The binder covered a largely hydrophobic face of an anti-sigma factor antagonist from Micrococcaceae, made up of a helix, the loop leading into it and a neighbouring strand, with basic side chains along one edge. The binder was a 91-residue miniprotein that met this surface with a loop and its second and third helices.

Target sequence: MQFEVEPTGGDGAVIRLSGRLNMIAAPLFRELVTRIVDQEGRTRIVVDLAGTDFMDSTGLGALISGLKTTRLAGGDLRIAQACAGGTCGGHDR

Starting binder: MSEEFFSEKNWKERLELLAKDLADRFKPELGKPISPSKATQIFETIIDVFDEFERRFEKLNPDPEVRREFDKALDKALDKLEEKIVNNVLN

Computed backbone of the complex, before any changes:
Amino acid sequence: MQFEVEPTGGDGAVIRLSGRLNMIAAPLFRELVTRIVDQEGRTRIVVDLAGTDFMDSTGLGALISGLKTTRLAGGDLRIAQACAGGTCGGHDR
Amino acid sequence: MSEEFFSEKNWKERLELLAKDLADRFKPELGKPISPSKATQIFETIIDVFDEFERRFEKLNPDPEVRREFDKALDKALDKLEEKIVNNVLN
Repeated sequence: MQFEVEPTGGDGAVIRLSGRLNMIAAPLFRELVTRIVDQEGRTRIVVDLAGTDFMDSTGLGALISGLKTTRLAGGDLRIAQACAGGTCGGHDR
Repeated sequence: MSEEFFSEKNWKERLELLAKDLADRFKPELGKPISPSKATQIFETIIDVFDEFERRFEKLNPDPEVRREFDKALDKALDKLEEKIVNNVLN
């Protein structure tokens, strides 16, 4: 499992996941989100799952933990839309 | 859910029940691997449900102190939801 972090604006970040978000990776993801929020002050996080090919309940729990961490800091956490590459014509979102 | 489910007295109990009901709703999905598309659907449902609950709470025009209690209770509800989702695998 690899995590790529891209800062966005002054208080945002994109986390790109590659591989499996499982029991081993879940605590690493939680620690990463906490570090981004607490040490970098980036509270508006988007998680990109395009490179993720496996998840279990511990992985889902890690995403919920990230939502909690960001909301406590006054931000939020979202999962990227399926529209890779930027054009979402015909979608309401 | 209707607006008469909310009052200054019972919003906290309703929020705790919401976390439990969401965990119960997703229980069939948690006994097996979760595809990224299904995980996205579950996560978006969680966000939508808590966002709507918060919107209904805001309609009560809460005092700043009550709003702070809501924020703490929301955090606790998300923590409980996470715990139930993770622990369901262990059962």

All structures and outcomes here were computed, not measured, with each mutation's effect inferred from a prediction of the complex. Every step mutated the best binder so far, called the parent sequence.

## Step 1: E44R

The binder's Glu44, in helix 2, only grazed target Gln81. Predicted binding strength for E44R seemed level with the parent sequence, which was retained. The arginine hydrogen-bonded to the backbone of target Ile79, with no evident benefit.

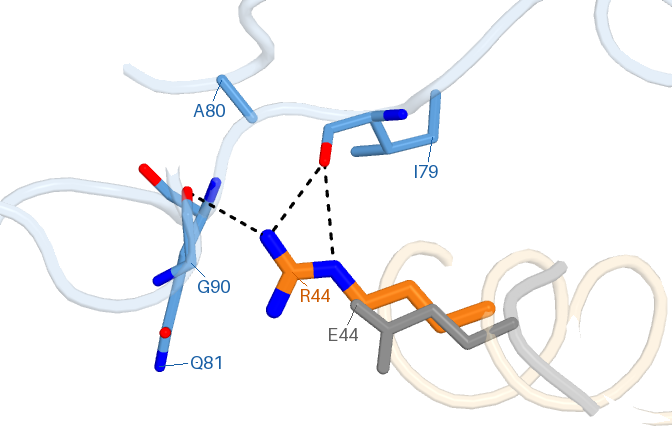
E44R beside target Ile79, Ala80, Gln81 and Gly90, with the old side chain gray, the new one orange and target residues blue. The close-ups each come from a single predicted structure, whose polar contacts are dashed; the text goes by what most predictions agree on, which may be fewer bonds.

## Step 2: I42W/D75L/L78W

The binder's Ile42 rested on target Leu60, while in helix 3 its Asp75 met target Lys68 and Leu72, and its Leu78 met Lys68. Compared with the parent sequence, the variant showed no change in predicted affinity and was set aside. Positions 42 and 75 kept their partners, and Trp78 reached target Ile64 and Leu67. Losing the salt bridge from binder Glu54 to target Arg71 may have offset the added packing.

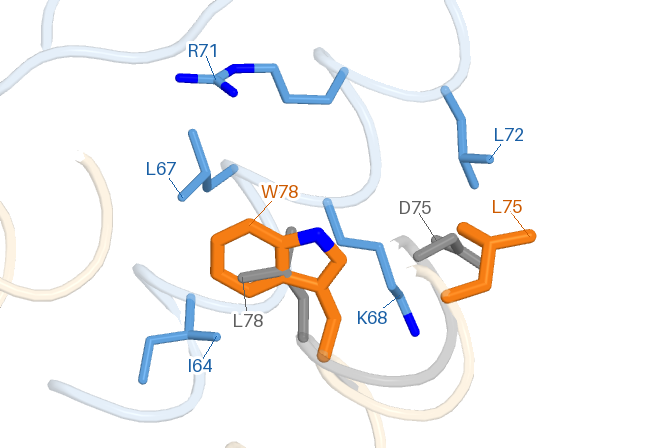
L78W and D75L with target Ile64, Leu67, Lys68, Arg71 and Leu72.

## Step 3: L74F

Leu74 of the binder barely reached target Arg71. Under L74F, the modelled interaction was unaffected, and the parent sequence stood. The ring lay against Arg71, but this peripheral contact apparently added little.

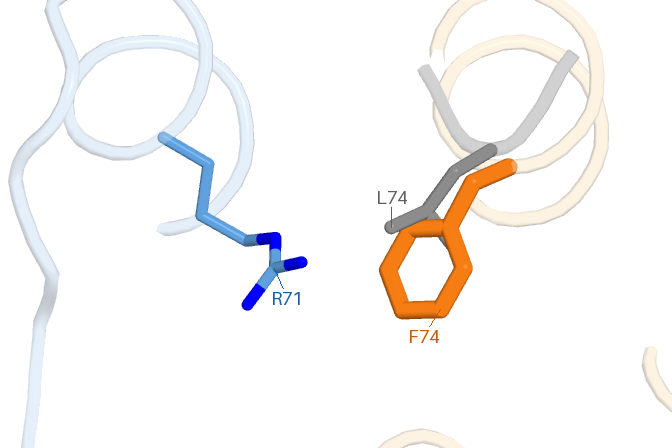
L74F next to target Arg71.

## Step 4: A39Y/D51S

In binder helix 2, Ala39 touched target Met55, and Asp51 brushed target Arg71 and Arg78. Computationally, A39Y/D51S bound comparably to the parent sequence and was not kept. Tyr39 spread across target Leu49, Phe54 and Met55 and hydrogen-bonded to the Thr52 backbone. Ser51 made no lasting contact and binder Ile34 left target Leu60, so gains and losses perhaps cancelled.

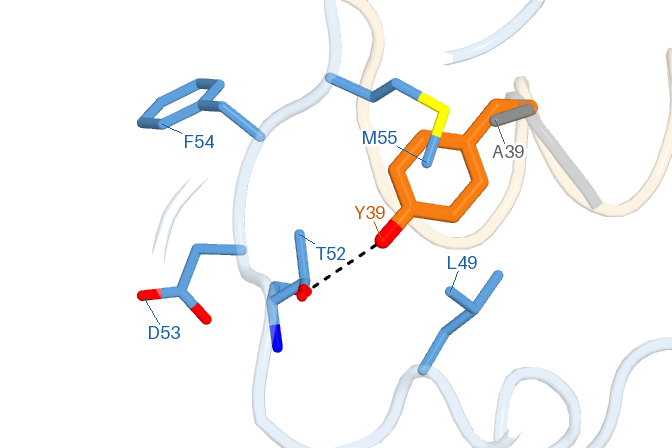
A39Y among target Leu49, Thr52, Asp53, Phe54 and Met55.

## Step 5: F43N

The binder's Phe43 sat in a hollow lined by target Leu63, Ile64, Leu67, Leu77 and Ile79. The F43N variant was predicted to bind less tightly than the parent sequence and was dropped. Asparagine reached only Leu63 and Ile79. A short polar amide probably underfilled the hollow and shed water without finding hydrogen-bond partners.

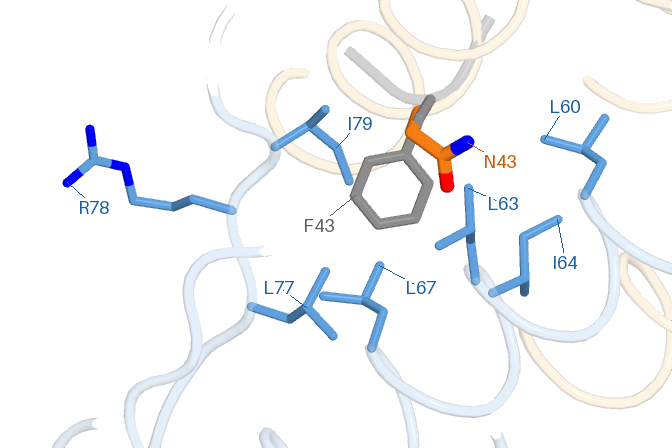
F43N with target Leu60, Leu63, Ile64, Leu67, Leu77, Arg78 and Ile79.

## Step 6: I34M/T40S/L60V

The binder's loop residue Ile34 formed a backbone hydrogen bond with target Met55 and touched Asp56 and Leu60. Binder Thr40 met target Ile79, while the binder's own Leu60 had no steady partner. Computed binding strength matched that of the parent sequence, which remained. Met34 shifted its packing to Met55 but kept the hydrogen bond, which needs no particular side chain. Ser40 still met Ile79, and Val60 stayed clear of the target.

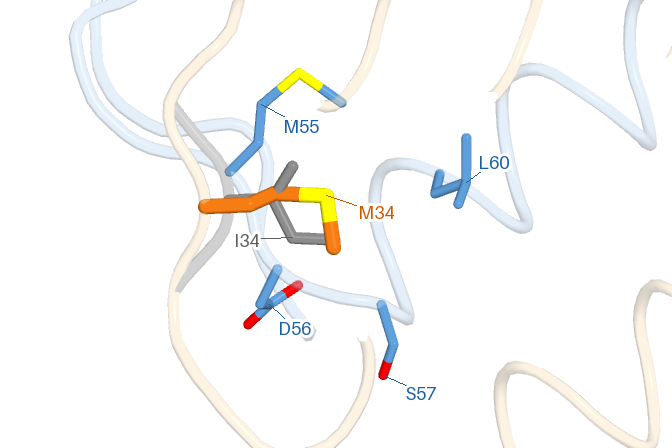
I34M beside target Met55, Asp56, Ser57 and Leu60.

## Step 7: I34M/F43M/I47L

Binder Ile34 held the target's Met55 loop, Phe43 filled the hollow, and Ile47 leaned on target Arg78. Relative to the parent sequence, predicted affinity was unchanged, and the variant was left behind. Met34 kept the backbone bond. Met43 exchanged target Leu67 and Leu77 for Leu60, while Leu47 picked up Leu67. The hollow seemed not to require an aromatic ring.

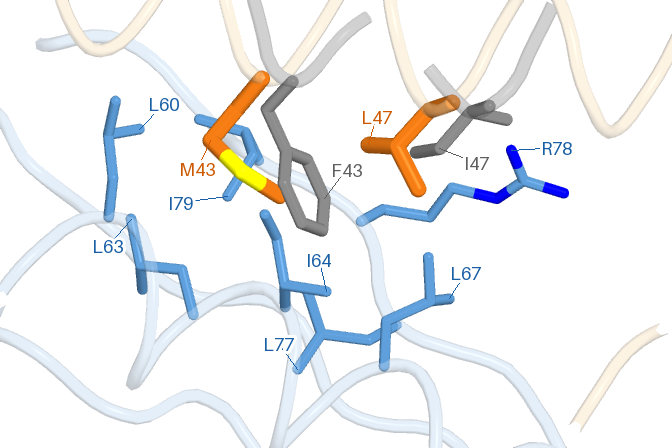
F43M and I47L amid target Leu60, Leu63, Ile64, Leu67, Leu77, Arg78 and Ile79.

## Step 8: V89T

Val89, near the binder's C-terminus, lay against target Ser57. V89T left the predicted interaction unaffected and was not adopted. Threonine, similarly branched and sized, preserved the contact.

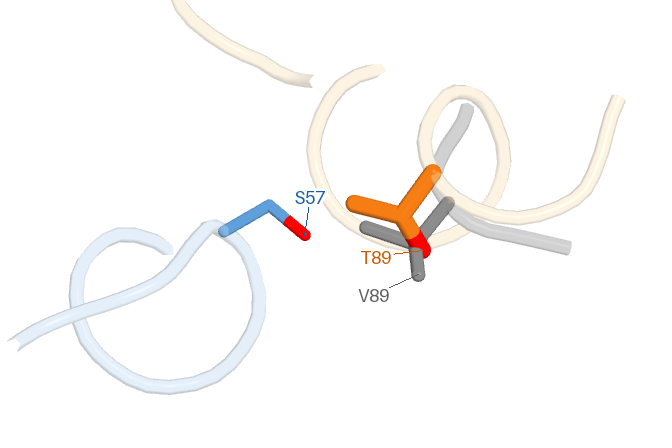
V89T facing target Ser57.

## Step 9: I34M/P36G/F53V

Binder Ile34 bonded to the target Met55 backbone, Pro36 skimmed target Leu49 and Thr52, and Phe53 had no steady target contact. In the model, the variant bound comparably to the parent sequence, which stayed. The backbone bond survived again, Gly36 remained marginal and Val53 found no partner, which may explain the tolerance.

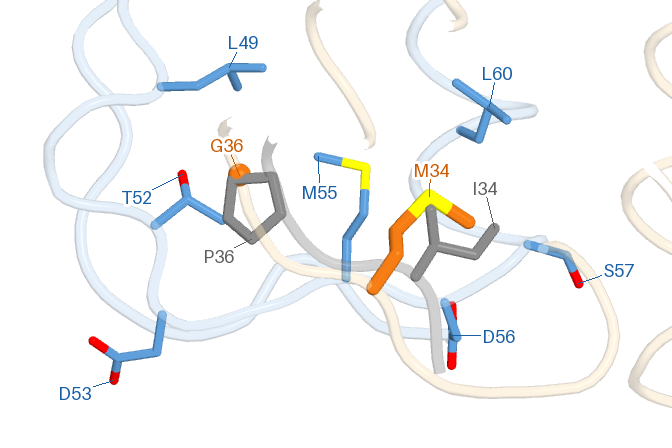
I34M and P36G near target Leu49, Thr52, Asp53, Met55, Asp56, Ser57 and Leu60.

## Step 10: P36L

Pro36, early in binder helix 2, lay just within reach of target Leu49 and Thr52. P36L was expected to bind as tightly as the parent sequence and was set aside. Leucine settled against target Thr52 and Met55, but binder Ile34 lost target Leu60, suggesting redistributed packing.

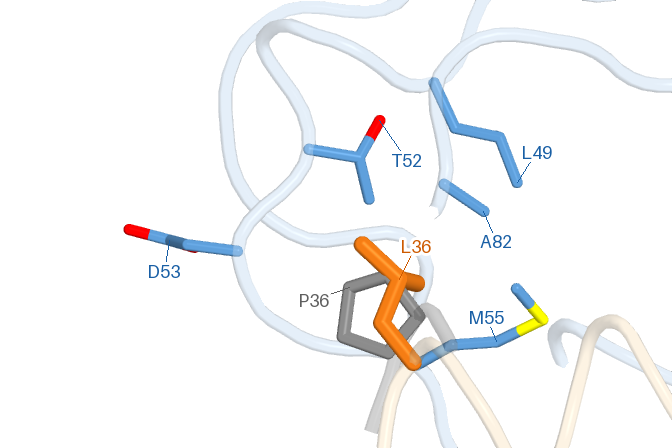
P36L with target Leu49, Thr52, Asp53, Met55 and Ala82.

## Step 11: F43M/D75A

Binder Phe43 occupied the hollow, and Asp75 lay against target Lys68 and Leu72. Predicted binding strength for F43M/D75A was higher than for the parent sequence, and both mutations were carried forward. Met43 contacted target Leu60, Leu63, Ile64 and Ile79, Ala75 kept the aspartate's partners, and binder Leu78 gained target Ile64. A flexible methionine and a small, uncharged alanine may have let the helices seat better, though neither was tested alone.

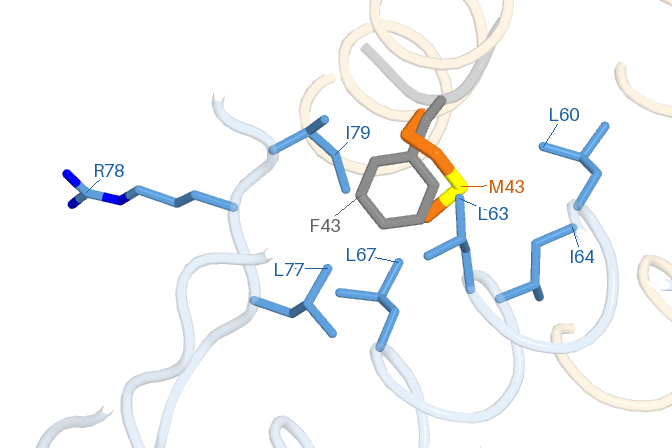
F43M within target Leu60, Leu63, Ile64, Leu67, Leu77, Arg78 and Ile79.

## Step 12: A39M/M43R/E44R

Binder Ala39 touched target Met55, Met43 filled the hollow, and Glu44 grazed target Ile79. Against the parent sequence, the variant showed a large loss of predicted affinity and was discarded. The model could not place it reliably, so its contacts were unknown. Forcing the charge of Arg43 into a nonpolar hollow was the likeliest cause, although that mutation was not isolated.

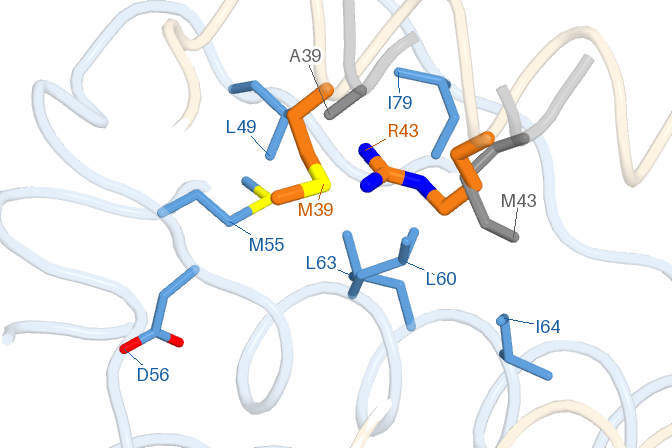
M43R and A39M with target Leu49, Met55, Asp56, Leu60, Leu63, Ile64 and Ile79.

## Step 13: N10V/T40A

The binder's Asn10 lay in a loop with no steady target contact, and Thr40 met target Ile79 and Gln81. Under N10V/T40A, the computed interaction was unaffected, so the parent sequence stood. Val10 stayed unengaged and Ala40 kept both partners, suggesting that the hydroxyl was dispensable.

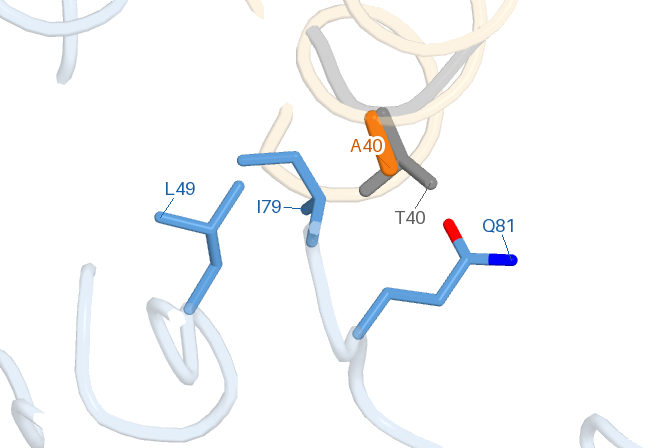
T40A near target Leu49, Ile79 and Gln81.

## Step 14: D51M

Binder Asp51 now formed a salt bridge with target Arg71. Computationally, D51M bound comparably to the parent sequence and was not retained. Methionine found no stable partner, and binder Arg67 came near the like-charged Arg71. The bridge apparently contributed little, as is common when water competes for the charges.

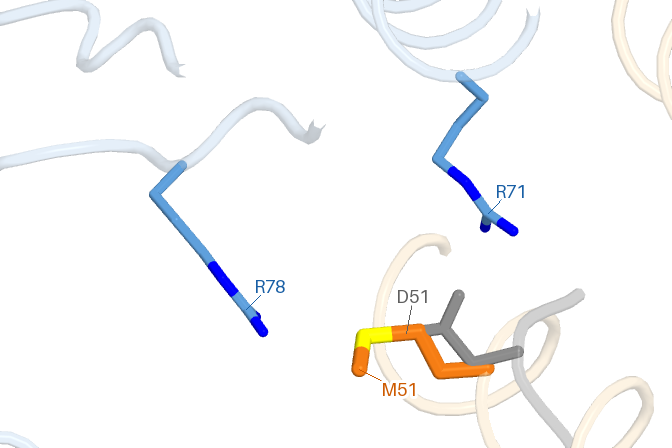
D51M beside target Arg71 and Arg78.

## Step 15: V89G

The binder's Val89 still rested on target Ser57. V89G was predicted to bind more tightly than the parent sequence and replaced it. Glycine scarcely reached Ser57, while binder Ile85 gained target Ile64. Since the valine-sized threonine had made no difference, removing bulk plausibly let the end of helix 3 settle against the target.

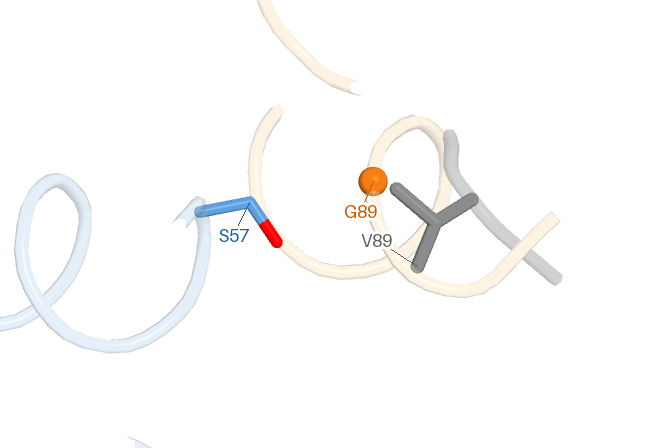
V89G opposite target Ser57.

## Step 16: E44R

Binder Glu44 lay at the fringe of target Ile79. Modelled binding strength for E44R again seemed level with the parent sequence, which was kept. The hydrogen bond to the Ile79 backbone returned, perhaps offset as binder Ile47 and Asp51 lost their hold on target Arg78.

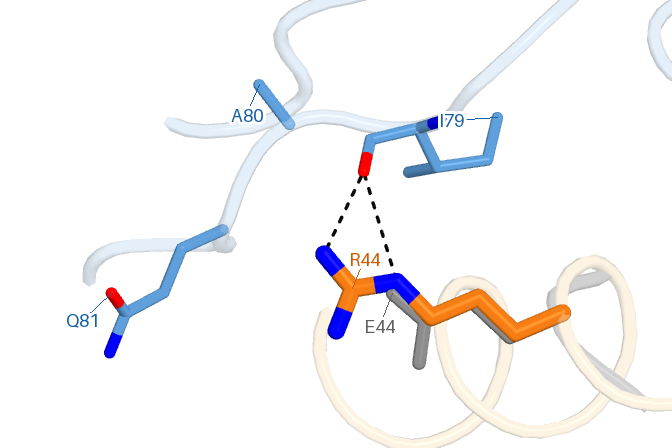
E44R alongside target Ile79, Ala80 and Gln81.

## Step 17: E3V/P36L/E44R

The binder's Glu3 had no steady partner, Pro36 skimmed target Leu49, Thr52 and Gln81, and Glu44 grazed target Ile79. Compared with the parent sequence, the variant showed a gain in predicted affinity, and all three mutations were carried forward. Val3 remained unengaged, Leu36 nestled against Leu49 and Thr52, and Arg44 bonded to the Ile79 backbone. Binder Ile47 also reached target Leu77, and binder Val86 gained a backbone hydrogen bond to target Ser57. Neither P36L nor E44R had helped alone, so the gain may have depended on the combination.

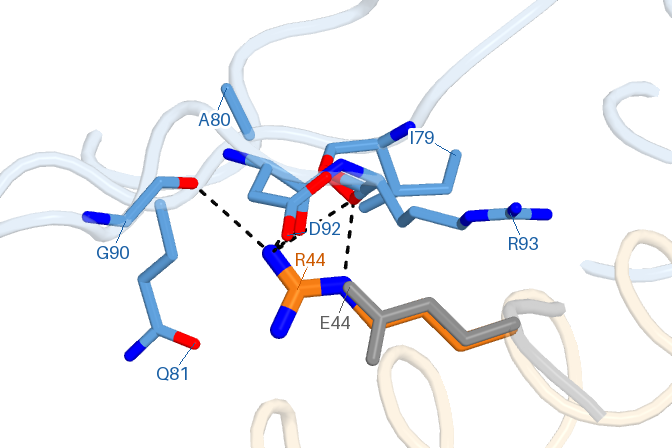
E44R with target Ile79, Ala80, Gln81, Gly90, Asp92 and Arg93.

## Step 18: R44D/I85W

Binder Arg44 bonded to the target Ile79 backbone, and Ile85 lay on target Leu60 and Ile64. Under R44D/I85W, the predicted interaction was strongly disfavoured, and the parent sequence remained. Asp44 lost the hydrogen bond, and the new contacts of binder Ile47 and Val86 vanished. Trp85 kept the same partners, but its bulk may have wedged the helices apart. Glutamate had been tolerated at 44, which cast suspicion on the tryptophan without proving it responsible.

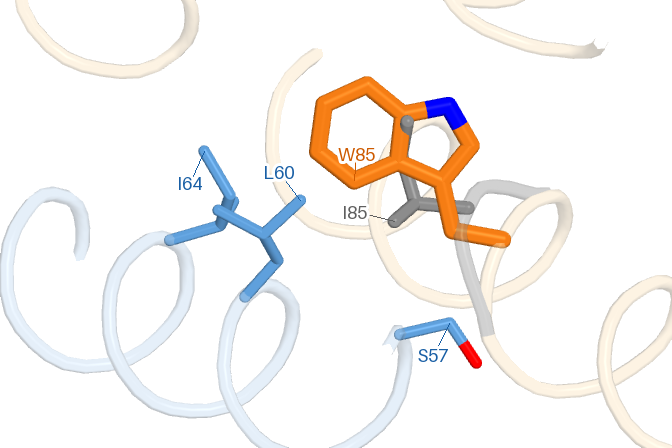
I85W against target Ser57, Leu60 and Ile64.

## Step 19: V86I

Binder Val86 touched target Thr58 and made a backbone hydrogen bond to Ser57. Computationally, V86I bound comparably to the parent sequence and was not adopted. Isoleucine met target Thr58 and Gly61 without that bond, a seemingly even exchange.

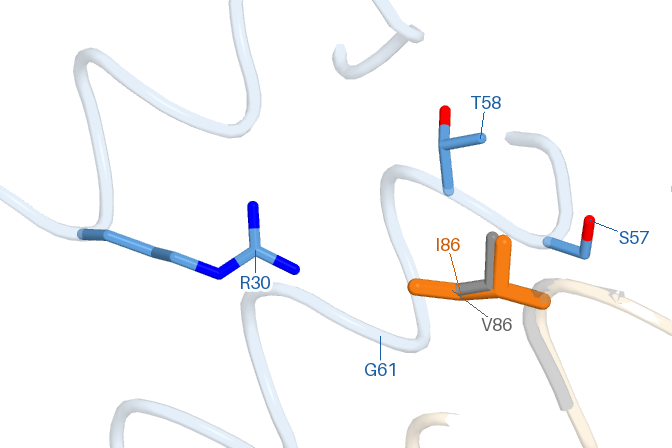
V86I near target Arg30, Ser57, Thr58 and Gly61.

## What the target asked of a binder

The best design, from step 17, carried E3V/P36L/F43M/E44R/D75A/V89G. Its predicted binding far exceeded that of the starting binder, and its interface was modelled with confidence.

Final binder: MSVEFFSEKNWKERLELLAKDLADRFKPELGKPISLSKATQIMRTIIDVFDEFERRFEKLNPDPEVRREFDKALAKALDKLEEKIVNNGLN

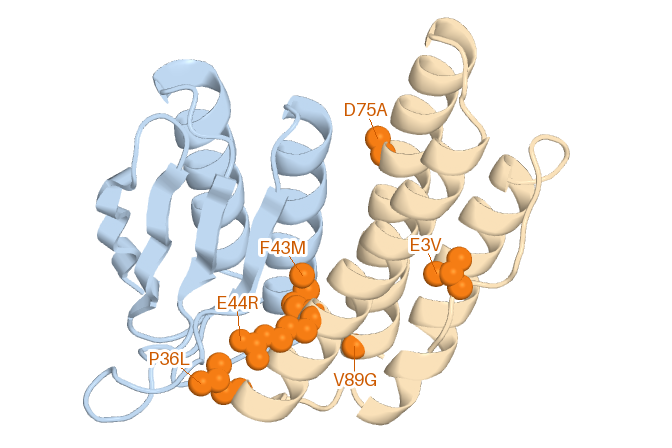
The final complex, with the target pale blue, the binder pale orange and side chains that differ from the start as orange spheres.

The predictions favoured a sizeable hydrophobic side chain, methionine or phenylalanine, at binder position 43, in the hollow around target Leu63, Ile64 and Ile79. Aliphatic binder residues at 42, 46, 47, 78, 81 and 85 extended this core over target Leu60, Ile64 and Leu67. Binder position 34 paired with the target Met55 backbone as either isoleucine or methionine.

Around the core, the predictions favoured glycine at binder position 89 and, as parts of combinations, alanine at 75, leucine at 36 and arginine at 44. Acidic binder residues at 51, 54, 79 and 82 complemented target Arg71, Lys68 and Arg30, although those at 51 and 54 could lose their bridges without a net predicted cost.

The choices to avoid were asparagine and probably arginine at binder position 43, and tryptophan at 85 together with aspartate at 44. Extra contacts at the rim seldom improved predicted binding alone; the predictions favoured a filled nonpolar hollow with room for the helices to settle around it.